The starting design is a helical minibinder of 93 residues that lays its second and third helices across large ribosomal subunit protein uL6, the target. All structures and outcomes here are computed predictions, and none has been checked by experiment.

Target sequence: MSRIGRMPIKIPPDVKITIEGNTVRVEGPKGRLEREIPANTKLVVENGRAVIEKAGEEKPGTAMLGLTRTLVANMVDGVTKGFQRNLELTGVGYRASLQGRKLVMTLGYSHPVEYEPPADIEIEVPAVTRIIIRGADKEKVGRVAAKIRSFRSPEPYKGKGVRYEGEKIRLKAGKAGLKKR

Starting design: SEDEREFRRLMREVFRLLRRKAEEHPDEPPFFIFEEIVEIYEKGVDRRDILEMVKWLLEWILRRFEKSGILSEEEIRELRREIRVAERLLRRQ

This is the structural model for those sequences.
């Protein structure tokens, strides 16, 4: 049995959870999120806590309860604390800036790379080589970060490109310092 | 083992498809849930439980998007094929 699937989700006082069938809606200071949960599960809210329980005759696997609990807990965290992903630019002349909400990057192409985030995602550029993506929806934050990284993924020789903060990049320079031009 | 190789192939193909769809449709959350499943797998959750999660997710994606135009005919066939692979692996002990 998965212990994570049975752990109650603490519901902060500024979060409202409503349940209609197998659709869960979570509202808090940073926004509103909605998600379907498996038909053989249900969310039970009591005493400021939410628990995922089995529903119906078909028994969900233990890990299905854990997945469902994790997804709902992320919704609660998202509408209260929010989520973020940090990106770094590596390379001479690689820079990021904002034009309003639009991210503009110089990544070594013959043209600037521009990206307009969805309305519910905020992009910050605290330094010309650092990008922060924030939002209530953990999955969407991750997807926007992945899209931005994809404009110039790190190359294998000097690691030039856009990477996740703390991402390990395998470089081909190797022992004895291979010299390739 | 052969089952482990097939499981890894399944996970790779599903990840590739869903990552592509997530980039094409950033406002459609179901394409991103797979990363949560990967995180759960990395915590040492049994392969059988992971397969149940993957099967459920792919069935949900088909149910939600099959008639929407968001999935191409080829993508629908790919999803159905991987669901069958997951079912086969679940039947094998």
């Amino acid at each position: 049995m998965s212990r994570i699937g049975r752990m109650p989700i603490k519901i902060p006082p500024d979060v409202k959870i409503t349940i209609e069938g197998n659709t869960v809606r979570v509202e808090g200071p940073k926004g509103r999120l909605e998600r379907e949960i498996p038909a053989n599960t249900k969310l039970v809210v009591e005493n400021g806590r939410a628990v995922i329980e089995k529903a119906g005759e078909e028994k969900p696997g233990t890990a299905m309860l854990g997945l469902t609990r994790t997804l709902v807990a992320n919704m609660v965290d998202g509408v209260t604390k929010g989520f973020q992903r940090n990106l770094e630019l590596t390379g001479v002349g690689y820079r990021a800036s904002l034009q309003g909400r639009k991210l503009v990057m110089t990544l070594g192409y013959s043209h600037p790379v521009e990206y307009e985030p969805p309305a519910d995602i905020e992009i910050e550029v605290p330094a010309v080589t650092r990008i922060i993506i924030r939002g209530a929806d953990k999955e969407k934050v991750g997807r926007v970060a992945a899209k931005i990284r994809s404009f110039r993924s790190p190359e294998p020789y000097k690691g030039k490109g856009v990477r996740y903060e703390g991402e390990k990049i395998r470089l081909k320079a190797g022992k004895a310092g291979l010299k390739k031009r | 083992s052969e089952d482990e190789r097939e499981f890894r192939r399944l996970m790779r193909e599903v990840f590739r498809l869903l990552r592509r769809k997530a980039e094409e449709h950033p406002d459609e959350p179901p394409f991103f849930i797979f990363e949560e499943i990967v995180e759960i797998y990395e915590k040492g959750v049994d392969r059988r439980d992971i397969l149940e999660m993957v099967k459920w997710l792919l069935e949900w994606i088909l149910r939600r998007f099959e008639k929407s135009g968001i999935l191409s005919e080829e993508e629908i066939r790919e999803l159905r094929r991987e669901i069958r692979v997951a079912e086969r692996l679940l039947r094998r002990q």

The binder's Ile37, Ile40, Met53 and Trp56 gather around target Leu67, in a hydrophobic patch that includes Ala63, Met64 and Leu71. Nearby, binder Glu36 and Glu39 form salt bridges with target Lys138, and binder Asp27 pairs with target Lys140. Every edit is made to the binder, starting from the best design so far, called the parent sequence.

## Design 1

What does Pro30→Gln + Ile40→Met + Arg47→Phe + Met53→Leu do? Ile40 rests on target Leu67 and Met53 on target Ala63 and Leu67, while the other two lack steady contacts.

The design scores far above the start and becomes the parent sequence. Met40 adds target Ala63 to its contacts, and Leu53 adds target Met64. Gln30 only grazes the target, and Phe47 has no steady partner. Fuller coverage of the hydrophobic patch may explain the gain, though no edit is tested alone.

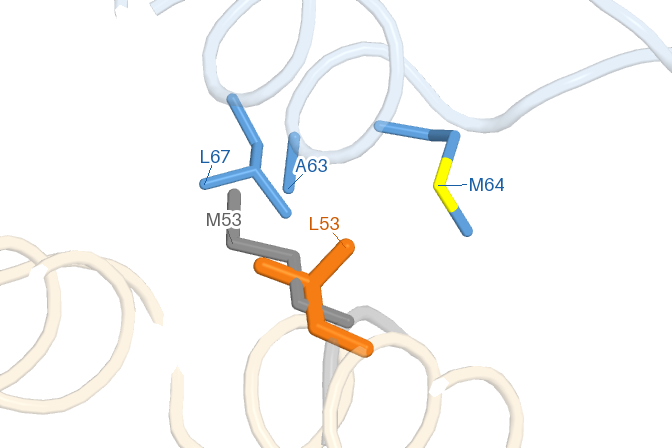
Met53→Leu, with the old side chain in gray, the new in orange, and target Ala63, Met64 and Leu67 in blue. The close-ups each come from a single predicted structure, whose polar contacts are dashed; only those that persist from model to model count as bonds in the text.

## Design 2

How does Pro29→Glu + Gln30→Arg + Phe32→Glu + Trp56→Tyr fare? Pro29 and Gln30 lie by target Arg35, Phe32 covers target Glu139, Lys140 and Arg143, and Trp56 meets target Pro38 and Met64.

It is a far poorer predicted binder, with no reliable placement on the target. Removing one aromatic side chain and shrinking another may cost too much packing.

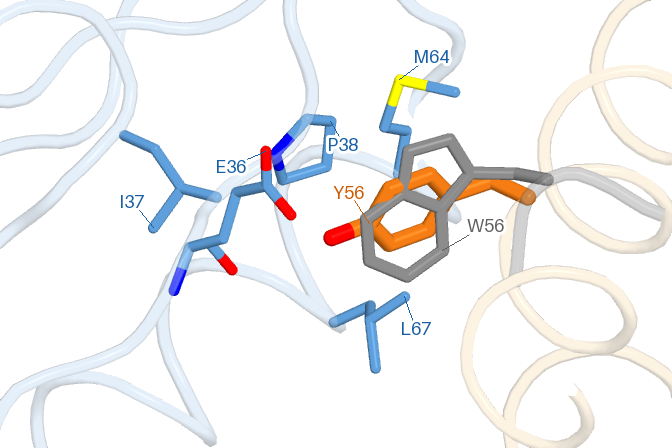
Trp56→Tyr beside target Pro38, Met64 and Leu67.

## Design 3

What follows from Gln30→Pro + Glu36→Phe + Met40→Ala + Leu53→Phe? Binder Glu36 bonds to target Asn74 and Lys138, Met40 and Leu53 cover the hydrophobic patch, and Gln30 is peripheral.

This scores below the parent sequence. The binder sits differently, with Phe36, Ala40 and Phe53 all against target Ile4. The reshaped face probably fits the original patch less well.

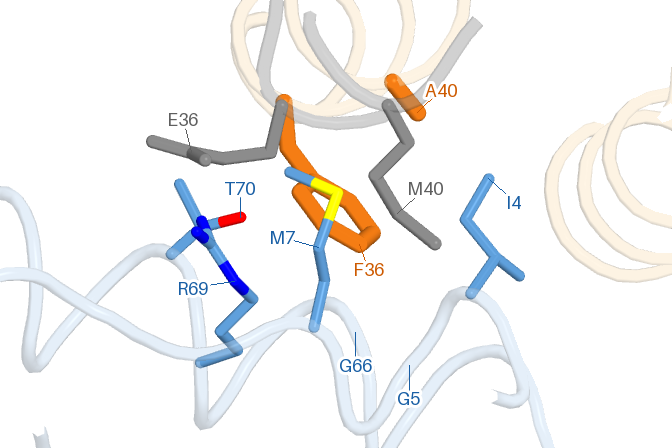
Glu36→Phe + Met40→Ala near target Ile4, Met7 and Arg69, with the old binder laid onto the new pose.

## Design 4

What about Arg19→Glu + Phe32→Gln + Glu36→Asn + Asp49→Ile? Arg19 and Phe32 lean on target Arg143, binder Glu36 pairs with target Lys138, and Asp49 touches target Ala63.

The design scores far below the parent sequence, and its position is uncertain. Losing the ring and the salt bridge together is one possible cause.

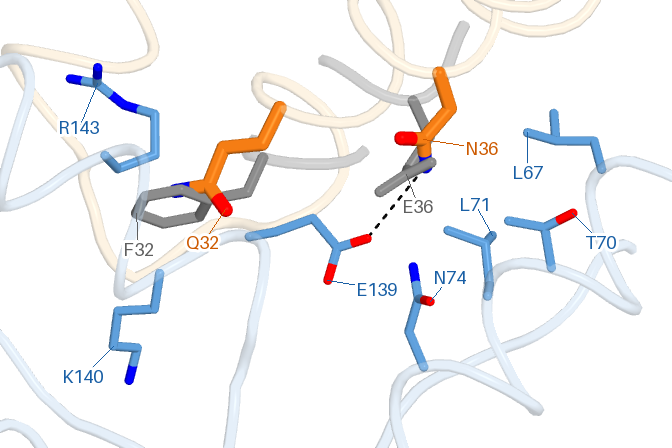
Glu36→Asn + Phe32→Gln near target Leu71, Asn74, Glu139 and Arg143.

## Design 5

What happens with Phe32→Gly + Glu36→Ile + Glu66→Gly? Phe32 lies against target Glu139, Lys140 and Arg143. Binder Glu36 bonds to target Asn74 and Lys138 but sits near the like charge of target Glu139. Glu66 has no steady contact.

This is a better predicted binder and the new parent sequence. Ile36 nestles against target Leu67, Thr70, Leu71 and Glu139, while Gly32 makes little contact. Trading charge repulsion for hydrophobic packing plausibly outweighs the lost polar bonds, and the Phe32 ring is dispensable in this setting.

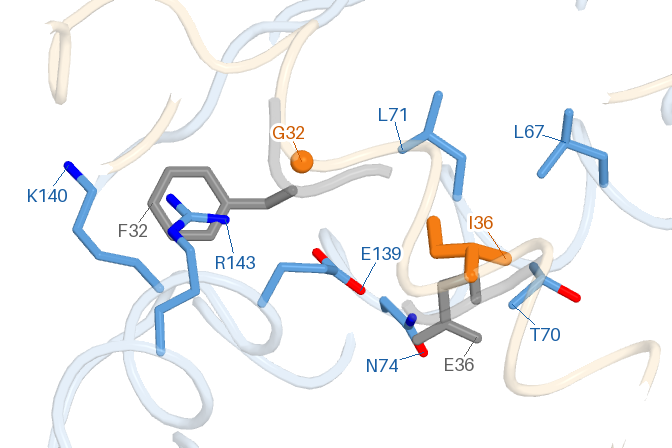
Glu36→Ile + Phe32→Gly with target Leu67, Thr70, Leu71, Glu139 and Arg143.

## Design 6

How does Pro29→Asp + Ile36→Lys compare? Pro29 rests on target Arg35, and Ile36 on target Leu67, Thr70, Leu71 and Glu139.

It scores far below the parent sequence. Asp29 forms salt bridges with target Arg35 and Arg143, and Lys36 with target Glu139, but the binder shifts. Each new charge also meets its own kind, target Asp137 and Glu139 for Asp29 and target Lys138 for Lys36, which may cancel the benefit.

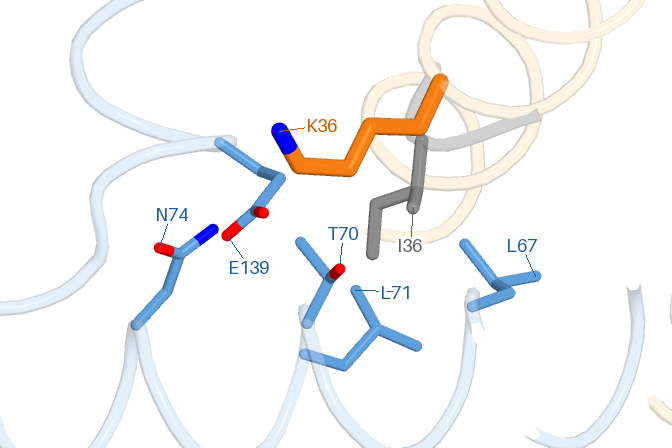
Ile36→Lys among target Leu67, Thr70, Leu71 and Glu139.

## Design 7

What comes of Arg19→Tyr + Pro29→Tyr? Arg19 brushes target Arg143 and Ala146, and Pro29 touches target Arg35.

The design scores above the parent sequence and replaces it. Tyr19 lies against target Arg143, while Tyr29 covers target Arg35 and Glu36 and hydrogen bonds to the latter's backbone. Aromatic rings pack well against arginine without charge repulsion, so either edit or both could contribute.

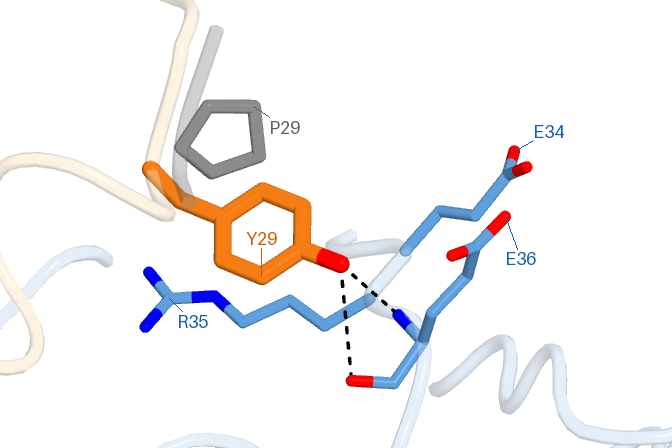
Pro29→Tyr beside target Glu34, Arg35 and Glu36.

## Design 8

Where does Tyr19→Leu + Ile36→Tyr + Glu39→Asp + Leu53→Met lead? Tyr19 meets target Arg143, Glu39 pairs with target Lys138, and Ile36 and Leu53 sit on the hydrophobic patch.

The result is a far poorer predicted binder. The pose moves, and Leu19 and Asp39 hold no steady contacts. Tyr36 hydrogen bonds to the backbone of target Leu67 but may be too bulky for the site, and Asp39 may be too short to reach the lysine.

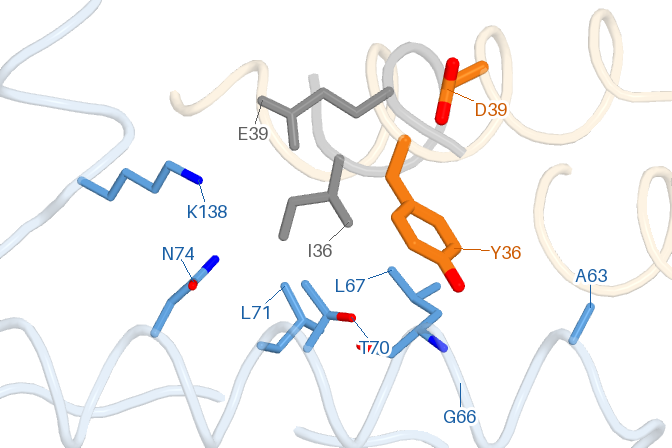
Ile36→Tyr + Glu39→Asp near target Leu67, Leu71 and Lys138.

## Design 9

What is the effect of Pro26→Asp + Met40→Phe? The Pro26 backbone hydrogen bonds to target Lys140, and Met40 lies over target Ala63 and Leu67.

This pair scores far below the parent sequence and yields no dependable pose. A looser loop or a rigid ring crowding the patch could be responsible.

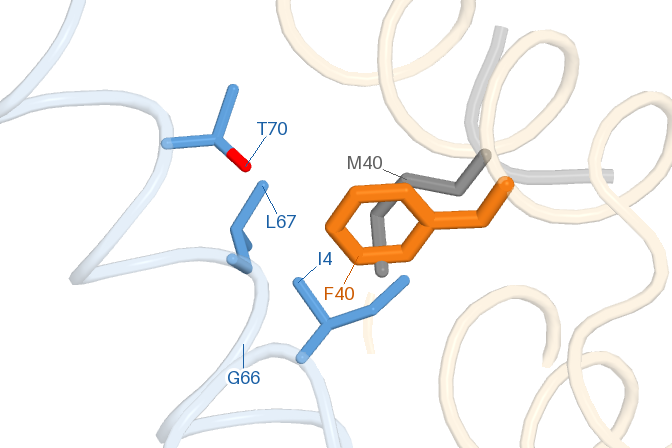
Met40→Phe near target Ile4, Gly66, Leu67 and Thr70, with the old binder laid onto the new pose.

## Design 10

How does Tyr29→Glu + Gly32→Phe turn out? Tyr29 holds the target strand at Arg35 and Glu36, and Gly32 skims target Glu139 and Arg143.

It is a much poorer predicted binder. Phe32 reaches target Arg143, but Glu29 hardly meets target Arg35 and the binder shifts. The restored ring apparently cannot make up for the tyrosine's hold on the strand.

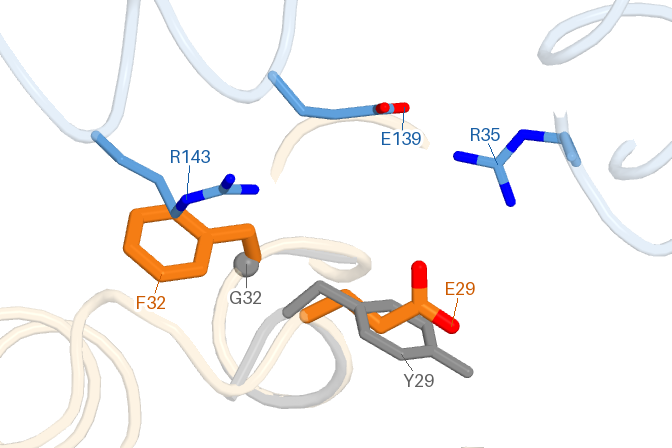
Tyr29→Glu + Gly32→Phe near target Arg35, Glu139 and Arg143, with the old binder laid onto the new pose.

## Design 11

What does Tyr19→Arg + Trp60→Met + Glu78→Leu change? Tyr19 leans on target Arg143 and Trp60 on target Glu36, while Glu78 has no steady partner.

The design scores below the parent sequence. Arg19 only grazes target Ala146, as Met60 does target Glu36. Lost aromatic packing is the likely cost.

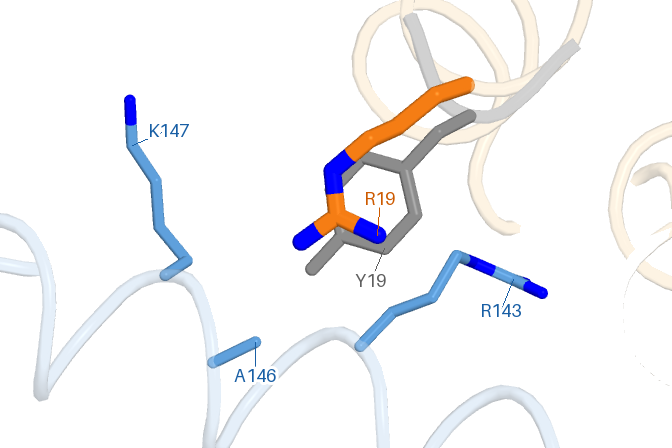
Tyr19→Arg beside target Arg143, Ala146 and Lys147.

## Design 12

And Ile50→Leu + Trp60→Met + Ile83→Val? Of these, only Trp60 has a steady contact, with target Glu36.

This combination scores far below the parent sequence. Met60 loses that contact, Leu50 brushes target Ala63, and the pose shifts. Beyond the missing tryptophan, the isoleucine edits might disturb the binder's own packing, though the contacts cannot show this.

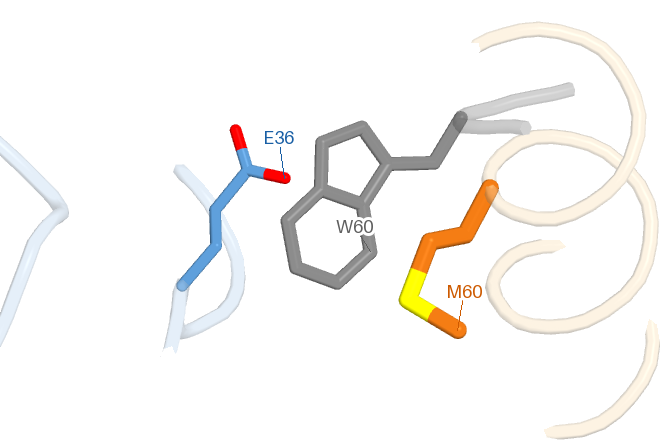
Trp60→Met beside target Glu36.

## Design 13

How does Tyr29→Asn + Ile36→Phe + Trp56→Val perform? Tyr29 lies along the target strand, Ile36 on the hydrophobic patch, and Trp56 across target Pro38, Met64 and Leu67.

A far poorer predicted binder results. Asn29 still bonds to the strand and Phe36 keeps isoleucine's partners, but Val56 reaches only target Met64. Thinner coverage of the patch may be to blame, as Met40 also leaves target Leu67.

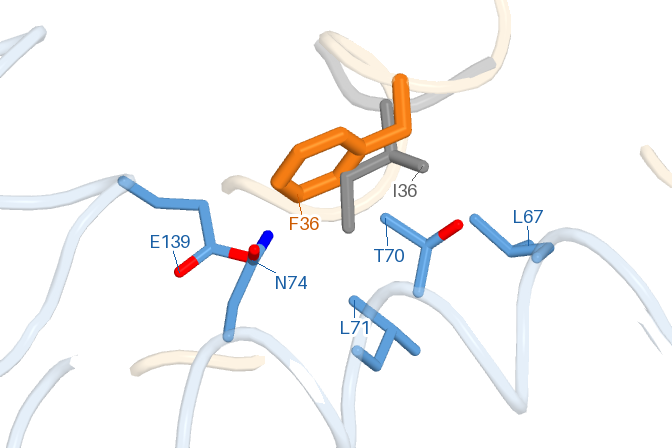
Ile36→Phe among target Leu67, Thr70, Leu71 and Glu139.

## Design 14

What results from Asp27→Phe + Tyr29→Asp + Ile36→Phe? Asp27 pairs with target Lys140 near target Asp120, Tyr29 holds the strand, and Ile36 meets the patch.

It scores far below the parent sequence, with no trustworthy pose. Giving up both a salt bridge and the tyrosine's packing may leave too little to orient the binder.

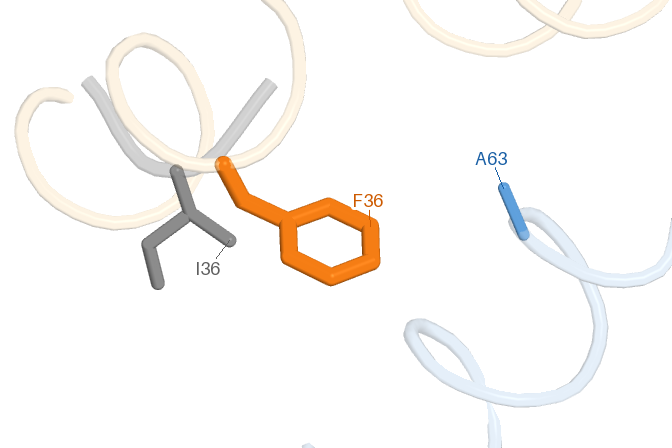
Ile36→Phe near target Ala63, with the old binder laid onto the new pose.

## Design 15

What about Ile36→Lys + Trp60→Met + Arg92→Ser? Ile36 touches target Leu67, Thr70, Leu71 and Glu139, Trp60 touches target Glu36, and Arg92 lacks a steady contact.

This is a poorer predicted binder. Met60 stays on target Glu36, while Lys36 keeps only target Leu67 and Thr70 and approaches target Lys138. A positive charge probably suits neither the leucine nor the neighboring lysine.

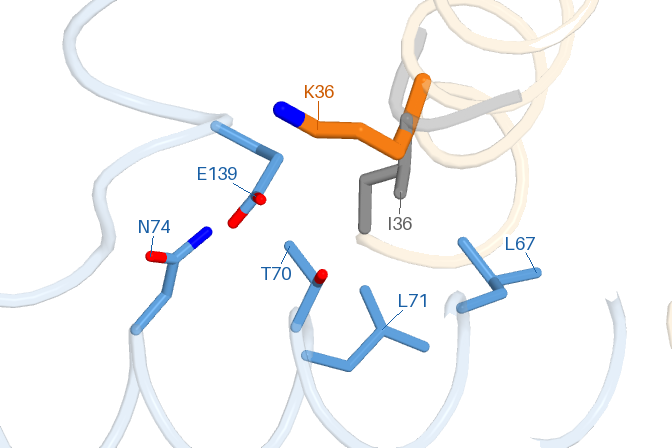
Ile36→Lys with target Leu67, Thr70, Leu71 and Asn74.

## Design 16

How does Glu23→Trp + Tyr29→Met + Glu39→Trp + Val45→Tyr fare? Glu23 skims target Lys147 and Val45 target Ala63, while Tyr29 holds the strand and Glu39 pairs with target Lys138.

The design scores far below the parent sequence. Trp23 settles on target Lys147 and Tyr45 on target Ser2 and Ala63, but Met29 and Trp39 lose touch. New contacts at the rim seem not to repay those losses.

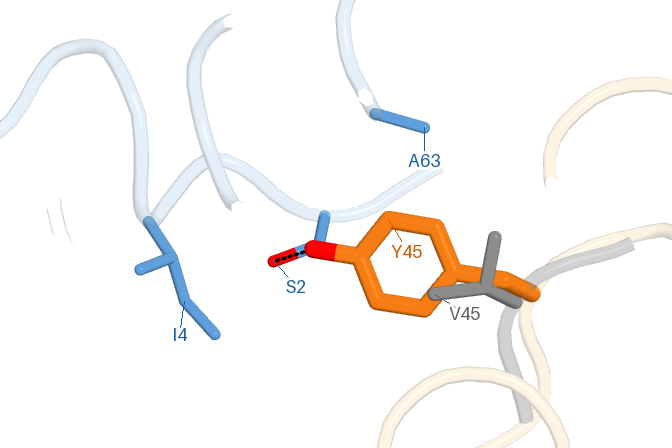
Val45→Tyr near target Ser2, Ile4 and Ala63.

## Design 17

What happens with Glu39→Trp + Asp49→Phe? Glu39 forms a salt bridge with target Lys138, and Asp49 rests on target Ala63.

It is a far poorer predicted binder and cannot be placed with confidence. Tryptophan cannot supply the salt bridge, and either ring might crowd the interface.

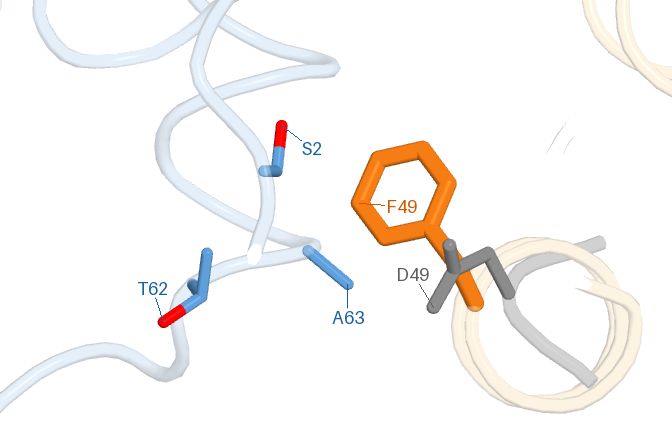
Asp49→Phe near target Ser2, Thr62 and Ala63, with the old binder laid onto the new pose.

## Design 18

Where does Tyr29→Asp + Glu35→Arg + Ile36→Arg + Val45→Leu land? Tyr29 and Ile36 cover the strand and patch, Glu35 grazes target Glu139 and Arg143, and Val45 grazes target Ala63.

It scores far below the parent sequence, and no clear pose emerges. The new arginines may be repelled by target Lys138 and Arg143, compounding the loss of packing.

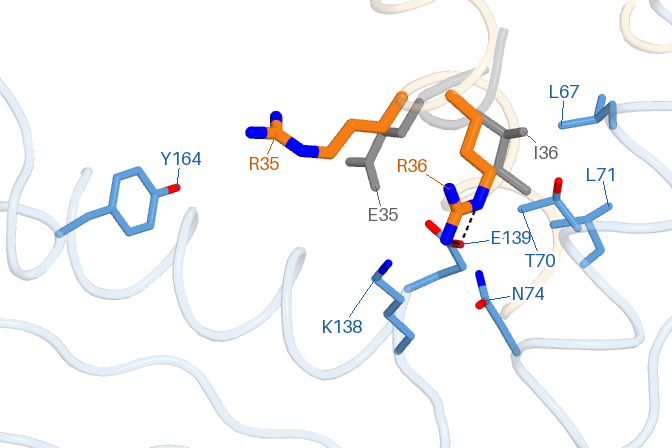
Ile36→Arg + Glu35→Arg near target Leu67, Leu71, Lys138 and Glu139.

## Design 19

What does Tyr19→Arg + Tyr29→Asp + Ile33→Leu + Glu35→Arg do? Tyr19 meets target Arg143, Tyr29 the strand, and Ile33 target Leu67 and Leu71, while Glu35 makes only glancing contact.

The design is a far poorer predicted binder. Asp29 pairs with target Arg35 but nears target Asp137, Leu33 makes only light contact, and neither new arginine finds a steady partner. The salt bridge seems a poor exchange for the packing lost.

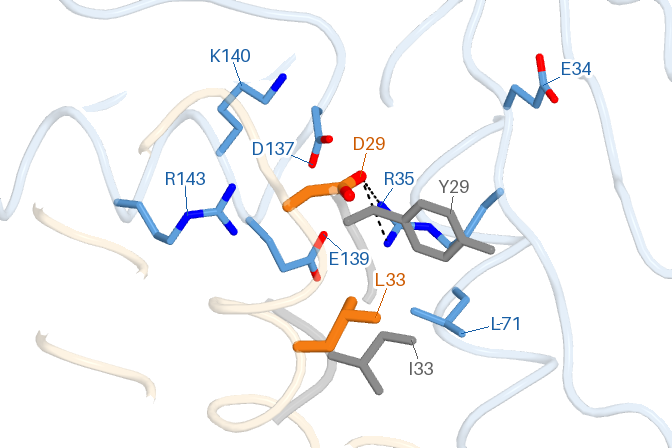
Tyr29→Asp + Ile33→Leu near target Arg35, Leu71, Asp137 and Arg143.

## What does this target want?

Design 7 is the best overall and scores far above the start. It carries Arg19→Tyr + Pro29→Tyr + Pro30→Gln + Phe32→Gly + Glu36→Ile + Ile40→Met + Arg47→Phe + Met53→Leu + Glu66→Gly.

Its sequence: SEDEREFRRLMREVFRLLYRKAEEHPDEYQFGIFEIIVEMYEKGVDFRDILELVKWLLEWILRRFGKSGILSEEEIRELRREIRVAERLLRRQ

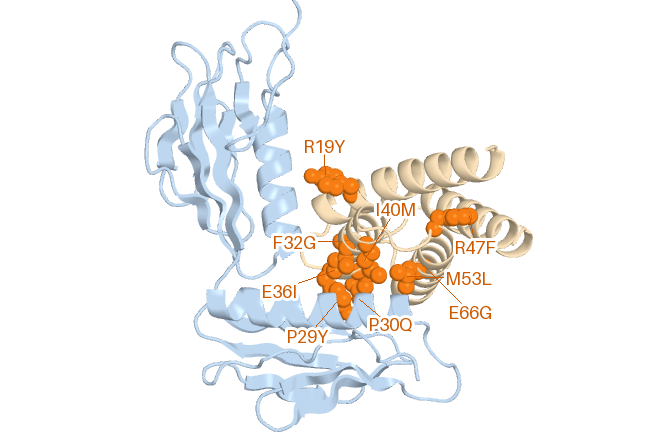
The final complex, with the target pale blue, the binder pale orange and side chains that differ from the start as orange spheres.

The predictions favor a hydrophobic center over target Ala63, Met64, Leu67 and Leu71, built from the binder's aliphatic Ile33, Ile36, Met40 and Leu53 and its broad Trp56. Around it they favor aromatic rings against long charged side chains: Tyr19 on target Arg143, Tyr29 on target Arg35 and Glu36, and Trp60 on target Glu36. The binder's acidic Asp27 and Glu39 complete the modelled interface by pairing with target Lys140 and Lys138.

Because the edits come in groups, each preference is an inference. The predictions argue against a positive charge or a large ring at binder position 36, an acid at 29, smaller replacements for Trp56 or Trp60, and giving up Glu39. On this surface of mixed charges, they favor keeping close packing over trading it for new salt bridges.